# Mutating a minibinder against a Pseudomonas MarR family regulator

The target is a MarR family transcriptional regulator from Pseudomonas.

Target sequence: MAKSSGTQPKLSKVQANVMLWLSQGWDAHVPHGSVVEINGKHICNTATLHALEKAGLVAKEQSGLWTSTPEGKKLSPSYQEMDRE

Starting binder: SRAAYEALGGQNYSLEDVEIEMGLAKSLIQERQALAEAAAGDGRKRAEYLREKRIFQRIFNALVEVKQELQ

The two are predicted to dock like this:
């Protein structure tokens, strides 16, 4: 339904927060199982990260660190500002 | 709570956000099960997919606890 409307794709607040961190040049890391850390802080779970990977917005590098893809870096500010009033 | 920290990093998310995260985890659980079944001839891949499935199941269970606390 929403996808057929032809507007910009939407991210959940959790997903948008992750993309905001990565857009600022940080890397995400999975120290164990379900935990995703950025800047030493547990910011989301690995299901969140894998959903973003499926959308083509993040990728796991050979180092094991996760970063935004070019597509993720090109997301409009509205994805990074999901909380607009 | 421990479940909120485990699943969401301790951030204040709404019931709606929690339900979205539950759907993501559920989808990944189902996908990993299907991948494990498709990899029946490769025991290493199958074991890896099932390990990932268990992780997503743990996330889903933690989110269920968060949802119960918000209700």
């Amino acid at each position: 339904m929403a996808k057929s409307s032809g507007t910009q794709p939407k991210l959940s607040k959790v997903q948008a927060n992750v993309m905001l961190w990565l857009s600022q040049g940080w890397d995400a890391h999975v120290p164990h199982g379900s935990v995703v850390e950025i800047n030493g802080k547990h910011i989301c779970n690995t299901a969140t990260l894998h959903a973003l990977e499926k959308a083509g917005l993040v990728a796991k590098e050979q180092s094991g660190l996760w970063t935004s893809t070019p597509e993720g870096k090109k997301l409009s500010p509205s994805y990074q500002e999901m909380d607009r009033e | 709570s421990r479940a909120a920290y485990e699943a969401l990093g301790g951030q204040n998310y709404s019931l709606e956000d929690v339900e979205i995260e539950m759907g993501l985890a559920k989808s990944l659980i189902q996908e990993r099960q299907a991948l494990a079944e498709a990899a029946a001839g490769d025991g290493r891949k199958r074991a890896e997919y099932l390990r990932e499935k268990r992780i997503f199941q743990r996330i889903f269970n933690a989110l269920v606890e968060v949802k119960q606390e918000l209700q």

All structures and changes in binding described here are a computer model's predictions, not measurements.

## Contacts along the binder's helices

The starting binder is the first reference, and the first mutant combines E6T and F56E. Binder E6, in helix 1, makes a backbone hydrogen bond to target H42, while F56, in helix 3, rests against target T46, A47 and H50. Predicted affinity decreases sharply, and no reliable pose emerges. Burying a charge in place of a ring is probably costly, though the two mutations cannot be separated.

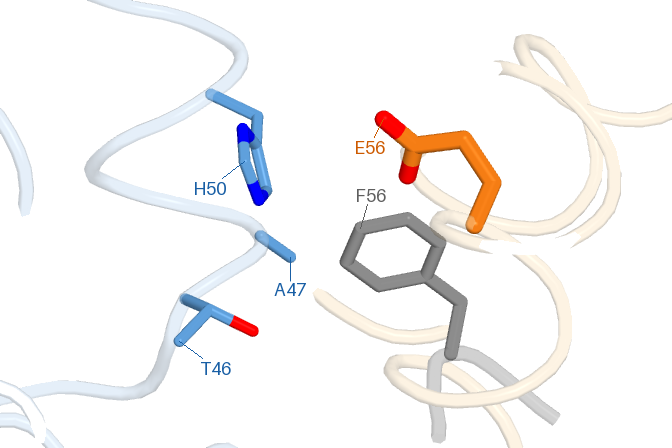
F56E beside target T46, A47 and H50, with the old side chain gray, the new one orange and target residues blue. Each close-up shows one of several predicted models, with close polar atoms joined by dashes; the discussion ignores those that don't recur across predictions.

D17E lengthens an acidic side chain in helix 2 that lies against target K13. The mutant underperforms in silico, and its placement is uncertain. Since the charge is preserved, the extra length may be the problem.

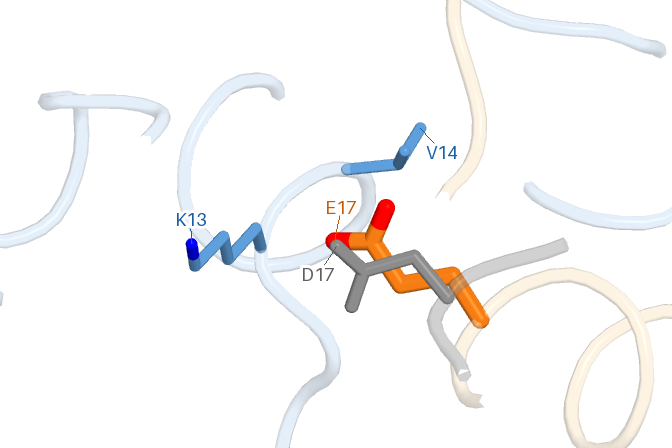
D17E with target K13 and V14.

L28T replaces a helix 2 leucine in contact with target A47 and H50. It is computed to be strongly unfavorable, leaving no dependable complex. Threonine is shorter, more polar and less suited to a helix, so it probably covers this patch poorly.

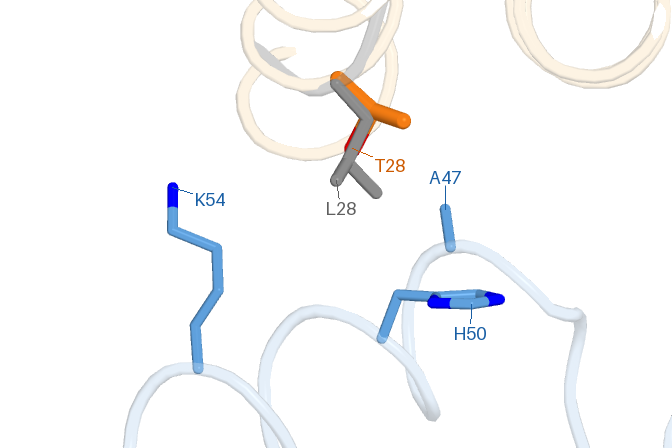
L28T, laid onto the earlier pose, with target A47, H50 and K54.

F56L exchanges the ring on target T46, A47 and H50 for a smaller hydrophobic group. Predicted affinity decreases steeply, and the model cannot settle on a pose. In this background, the binder may depend on the ring's broad surface.

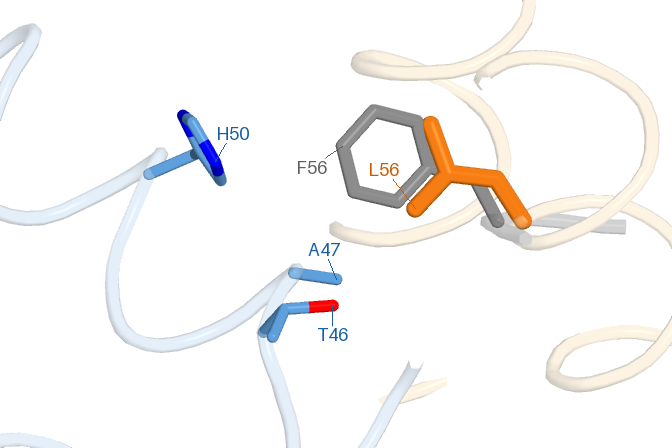
F56L, laid onto the earlier pose, with target T46, A47 and H50.

## The faces of helices 2 and 3

L24N puts an amide in place of the helix 2 leucine touching target A51. Predicted affinity increases, and this mutant becomes the reference. N24 keeps the contact, binder D17 reaches target S12, and binder S27 hydrogen-bonds to target K54, while binder Y5 and E6 lose their backbone bonds to target H42. A compact, neutral side chain may let helix 2 sit more comfortably.

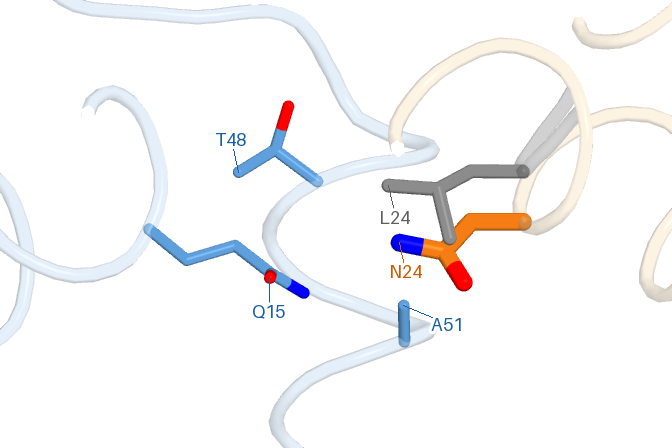
L24N with target Q15, T48 and A51.

I55F enlarges a helix 3 residue that meets target G33 and S34. The change is computed to be unfavorable. The ring touches target S34 and A47 but leaves G33. Binder Q11, I20 and N24 find new contacts, while A7 loses its bond to target N45, and Y13 and E21 lose packing. The added bulk seems to disturb the wider fit.

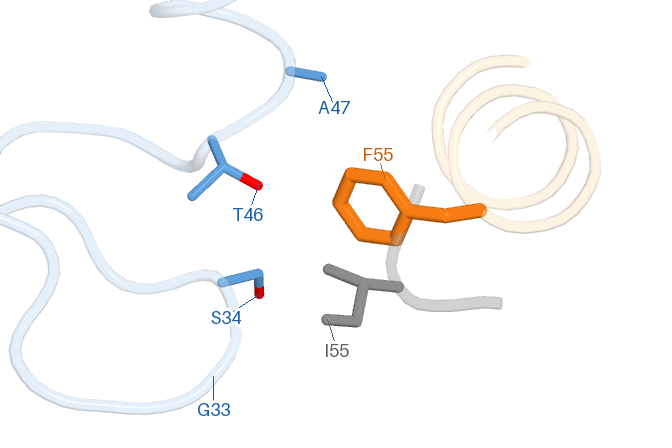
I55F with target G33, S34, T46 and A47.

E31R reverses the charge of a helix 2 glutamate that lies against target K54 and forms a salt bridge with it. Predicted affinity decreases. R31 has no lasting partner, and although binder Q11 gains contacts, Y13 and E21 lose some. Replacing attraction to the lysine with repulsion is a likely cause.

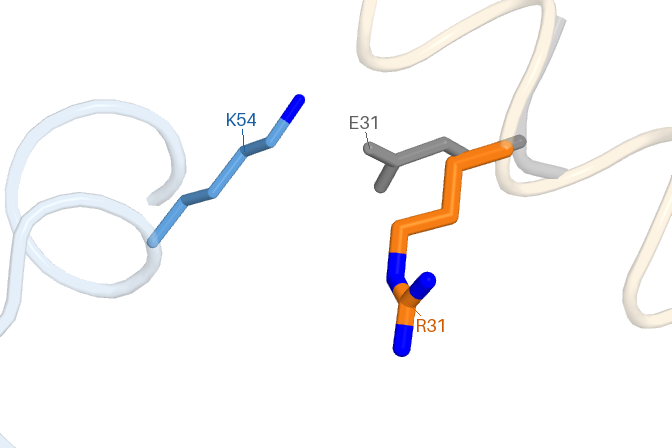
E31R with target K54.

N24D turns the amide beside target A51 into a carboxylate. The mutant underperforms badly in silico and yields no trustworthy pose. The shapes are nearly identical, which suggests that this site tolerates a negative charge poorly.

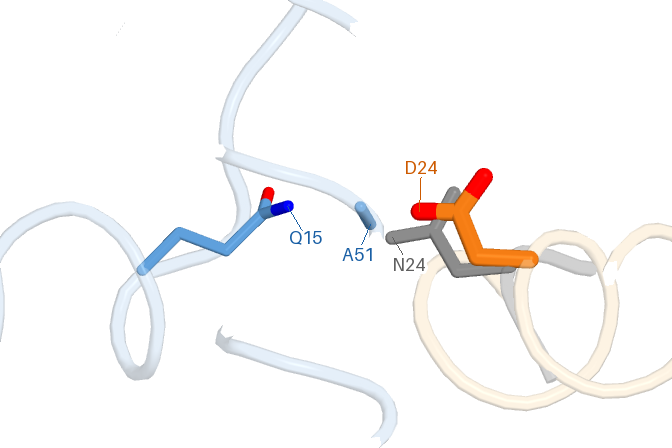
N24D, laid onto the earlier pose, with target Q15 and A51.

E31K substitutes lysine for the glutamate paired with target K54. A large decrease in predicted affinity follows. K31 makes no persistent contact, and binder E21 comes away from target V14. Like charges probably clash again, though the contacts do not explain why lysine fares worse than arginine.

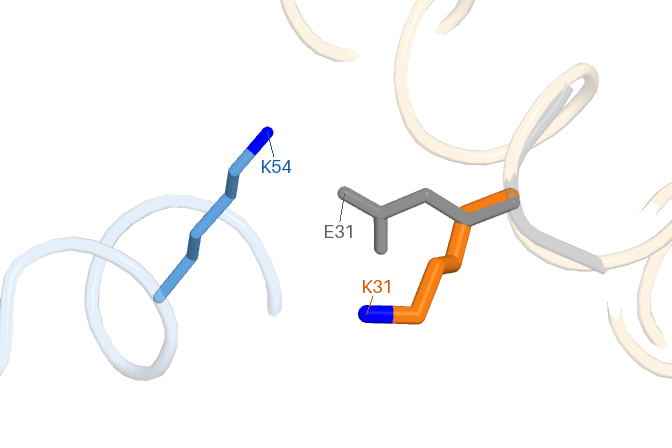
E31K with target K54.

E16L and R58L are introduced together. Binder E16, in helix 2, forms a salt bridge with target K10, whereas R58, in helix 3, has no regular target partner. The pair is computed to be highly unfavorable, and its binding mode is unresolved. Losing the bridge is a plausible cause, but R58L may contribute.

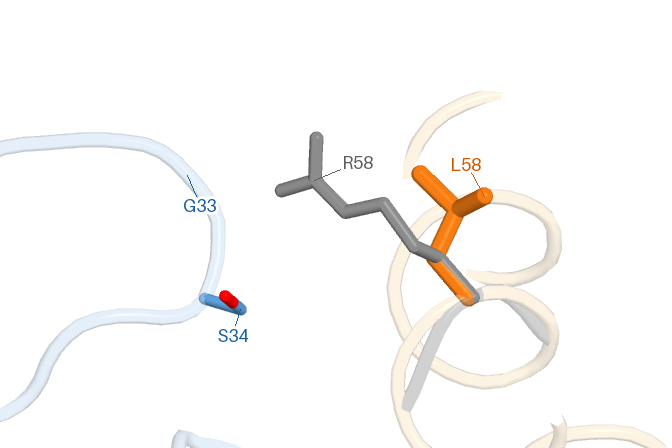
R58L, laid onto the earlier pose, with target G33 and S34.

L28N places an amide where leucine covers target A47 and H50. Predicted affinity decreases greatly, with no credible pose. Taken with L28T, this suggests that the patch needs a sizeable nonpolar partner.

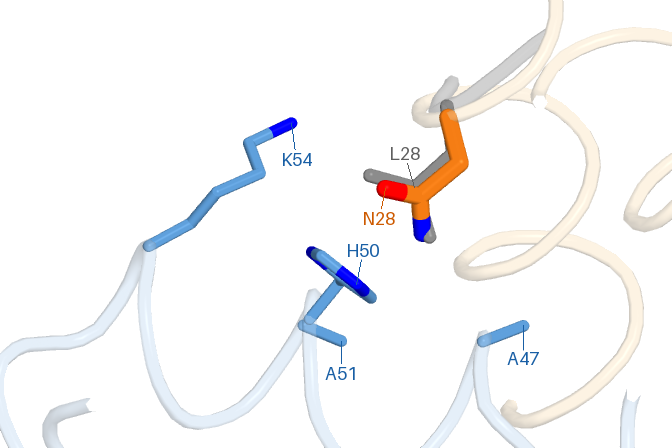
L28N, laid onto the earlier pose, with target A47, H50, A51 and K54.

## Helix 1, the loop and the H50–K54 surface of the target

A7L enlarges a helix 1 residue with a backbone hydrogen bond to target N45, and in the same mutant F56Y adds a hydroxyl to the ring on target T46, A47 and H50. The combination underperforms in silico. The binder shifts, with L7 and Y56 both touching target A47 and Y56 hydrogen-bonding to target H50. Binder N12, I20 and N24 gain contacts, but Y13 leaves target K13 and V14, and D17 leaves target K13. Those losses may outweigh the gains, and neither mutation alone can be blamed.

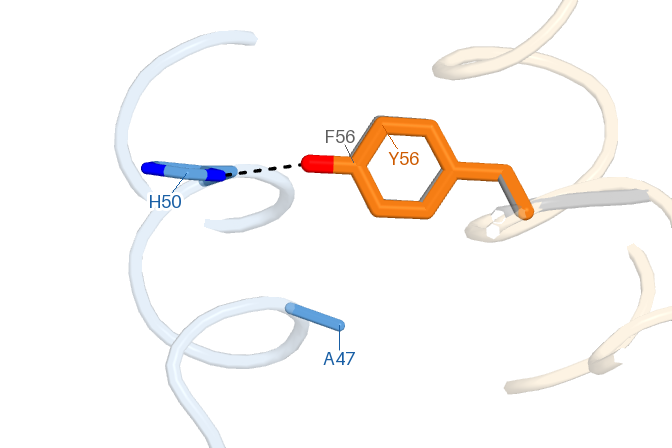
F56Y with target A47 and H50, the old binder laid onto the new pose.

Y5I and N12D alter a helix 1 tyrosine that only grazes target H42 and a loop asparagine with no stable target contact. Together they outperform the reference in silico, and both are carried forward. Neither new residue engages the target steadily, and binder A7, Y13 and E21 each lose an interaction, so the contacts do not explain the gain. Added negative charge may suit the lysine-bearing target surface, but this is untested in isolation.

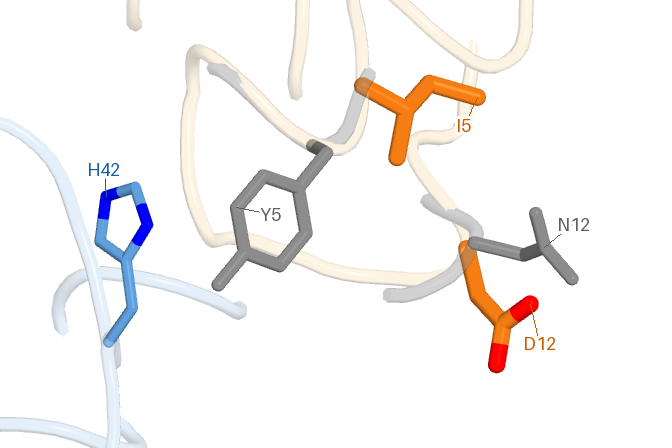
Y5I and N12D with target H42.

E31I makes the salt-bridge partner of target K54 hydrophobic. It is computed to be very unfavorable. I31 still touches the lysine but cannot pair with its charge, and binder F56 slips off target T46. All three replacements at position 31 thus point to the value of an acid.

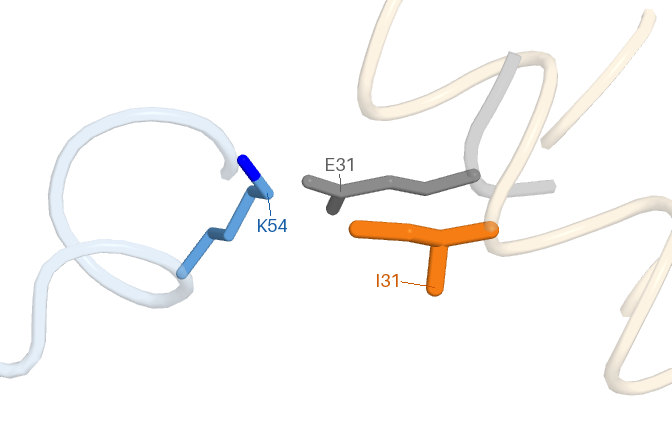
E31I with target K54.

N24I restores a hydrophobic group beside target A51, where asparagine now sits. Predicted affinity decreases markedly. I24 touches target A47 as well as A51, but the bridge from binder E16 to target K10 disappears, as does packing of binder E21 on target T48 and binder E31 on target K54. Branching close to the backbone may hold the helix out of place.

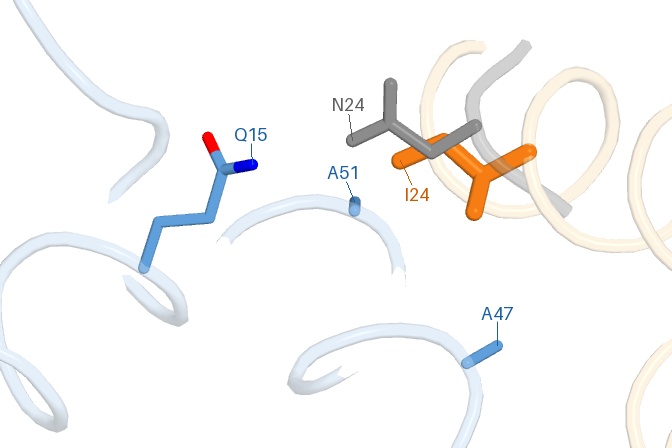
N24I with target Q15, A47 and A51.

S14D changes a loop serine that brushes target K13, and is paired with F56Y at the ring covering target T46, A47 and H50. Predicted affinity is essentially unchanged, so the reference stands. D14 forms a salt bridge with target K13, and Y56 hydrogen-bonds to target H50, but packing on target T46 is lost, along with that of binder E31 on target K54. The new polar bonds may merely offset these losses.

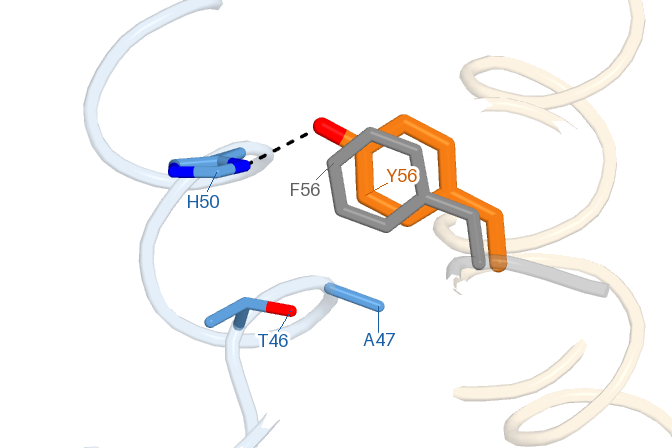
F56Y with target T46, A47 and H50.

S27A removes the helix 2 hydroxyl that hydrogen-bonds to target K54. The mutation is computed to be about neutral and is not kept. A27 scarcely reaches the lysine, which suggests that the bond contributes little.

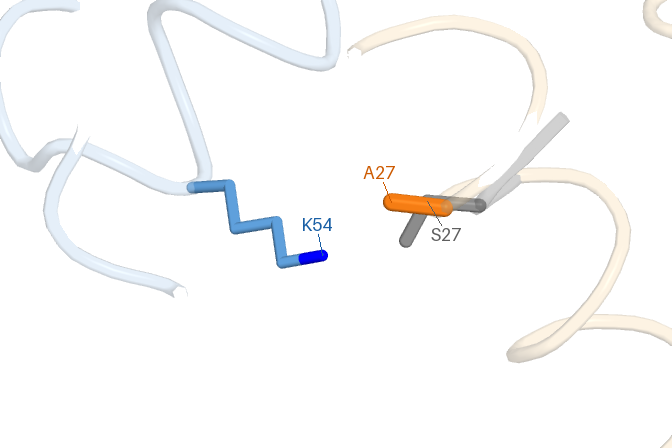
S27A with target K54.

F56L, now made in the reference carrying Y5I, N12D and L24N, again removes the ring from target T46, A47 and H50. It performs on a par with the reference in silico and is not retained. L56 keeps only the contact with target A47. Given the earlier large loss, the intervening mutations appear to have reduced dependence on the ring.

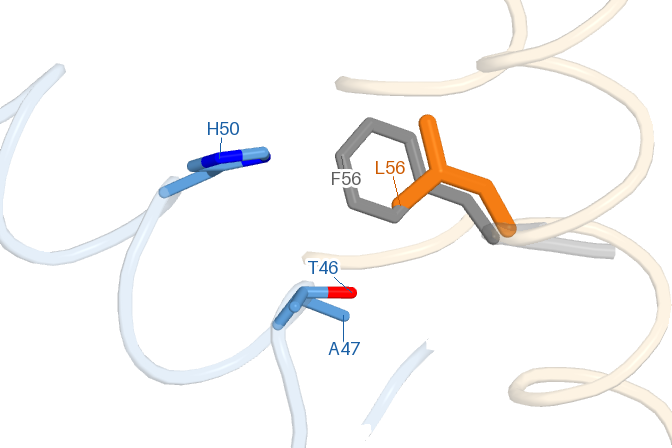
F56L with target T46, A47 and H50.

A7L, made alone, enlarges an alanine that now only skims target S34 and H42. Predicted affinity increases, and the mutation is adopted. L7 lightly touches target S34, H42 and N45, and binder E6 regains its backbone bond to target H42. Leucine may help seat helix 1 against the target strand. The earlier mutant containing A7L had a different background and also carried F56Y, either of which could explain the contrast.

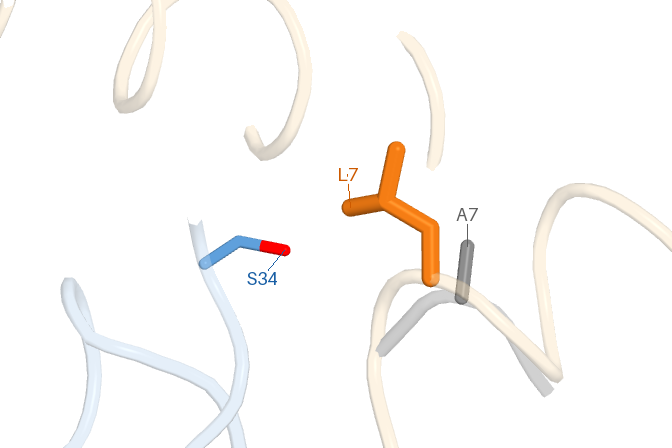
A7L with target S34.

## What the target asks of a binder

The best design carries Y5I, A7L, N12D and L24N. It far outperforms the starting binder in silico, and its interface is predicted with confidence.

Final binder: SRAAIELLGGQDYSLEDVEIEMGNAKSLIQERQALAEAAAGDGRKRAEYLREKRIFQRIFNALVEVKQELQ

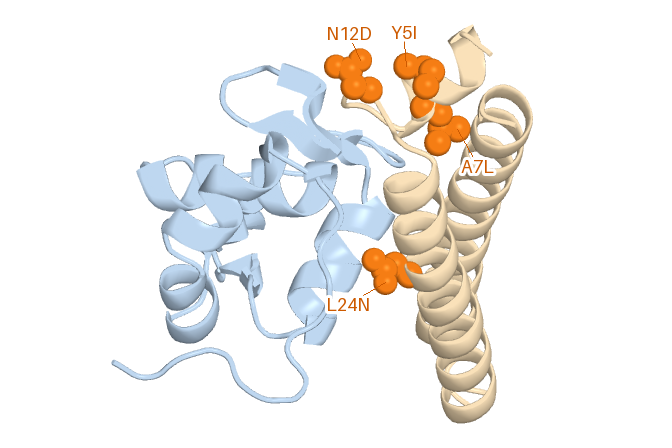
The final complex, with the target pale blue, the binder pale orange and side chains that differ from the start as orange spheres.

The predictions favor a hydrophobic center, with binder L28 and F56 on target A47 and H50, I55 on target G33 and S34, and I59 on target S34, N45 and A47. Leucine is preferred to small polar residues at 28, and isoleucine to phenylalanine at 55. Phenylalanine is the safest choice at 56, where leucine is tolerated only in the later background. Beside target A51, position 24 does best with neutral asparagine.

Around this center, the predictions favor acids facing the target's lysines: binder E16 at target K10, the short D17 at target K13, and E31 near target K54, although that last bridge is not among the final model's contacts. Binder E21, never mutated, hydrogen-bonds to target S12 and T48. Binder E6, L8 and G10 make backbone bonds with target H42 and N45, and leucine is favored at neighboring position 7.

The predictions argue against aspartate or isoleucine at 24, basic or hydrophobic residues at 31, and added length at 17. They also caution against counting on an extra hydrogen bond or salt bridge when existing packing is lost in exchange.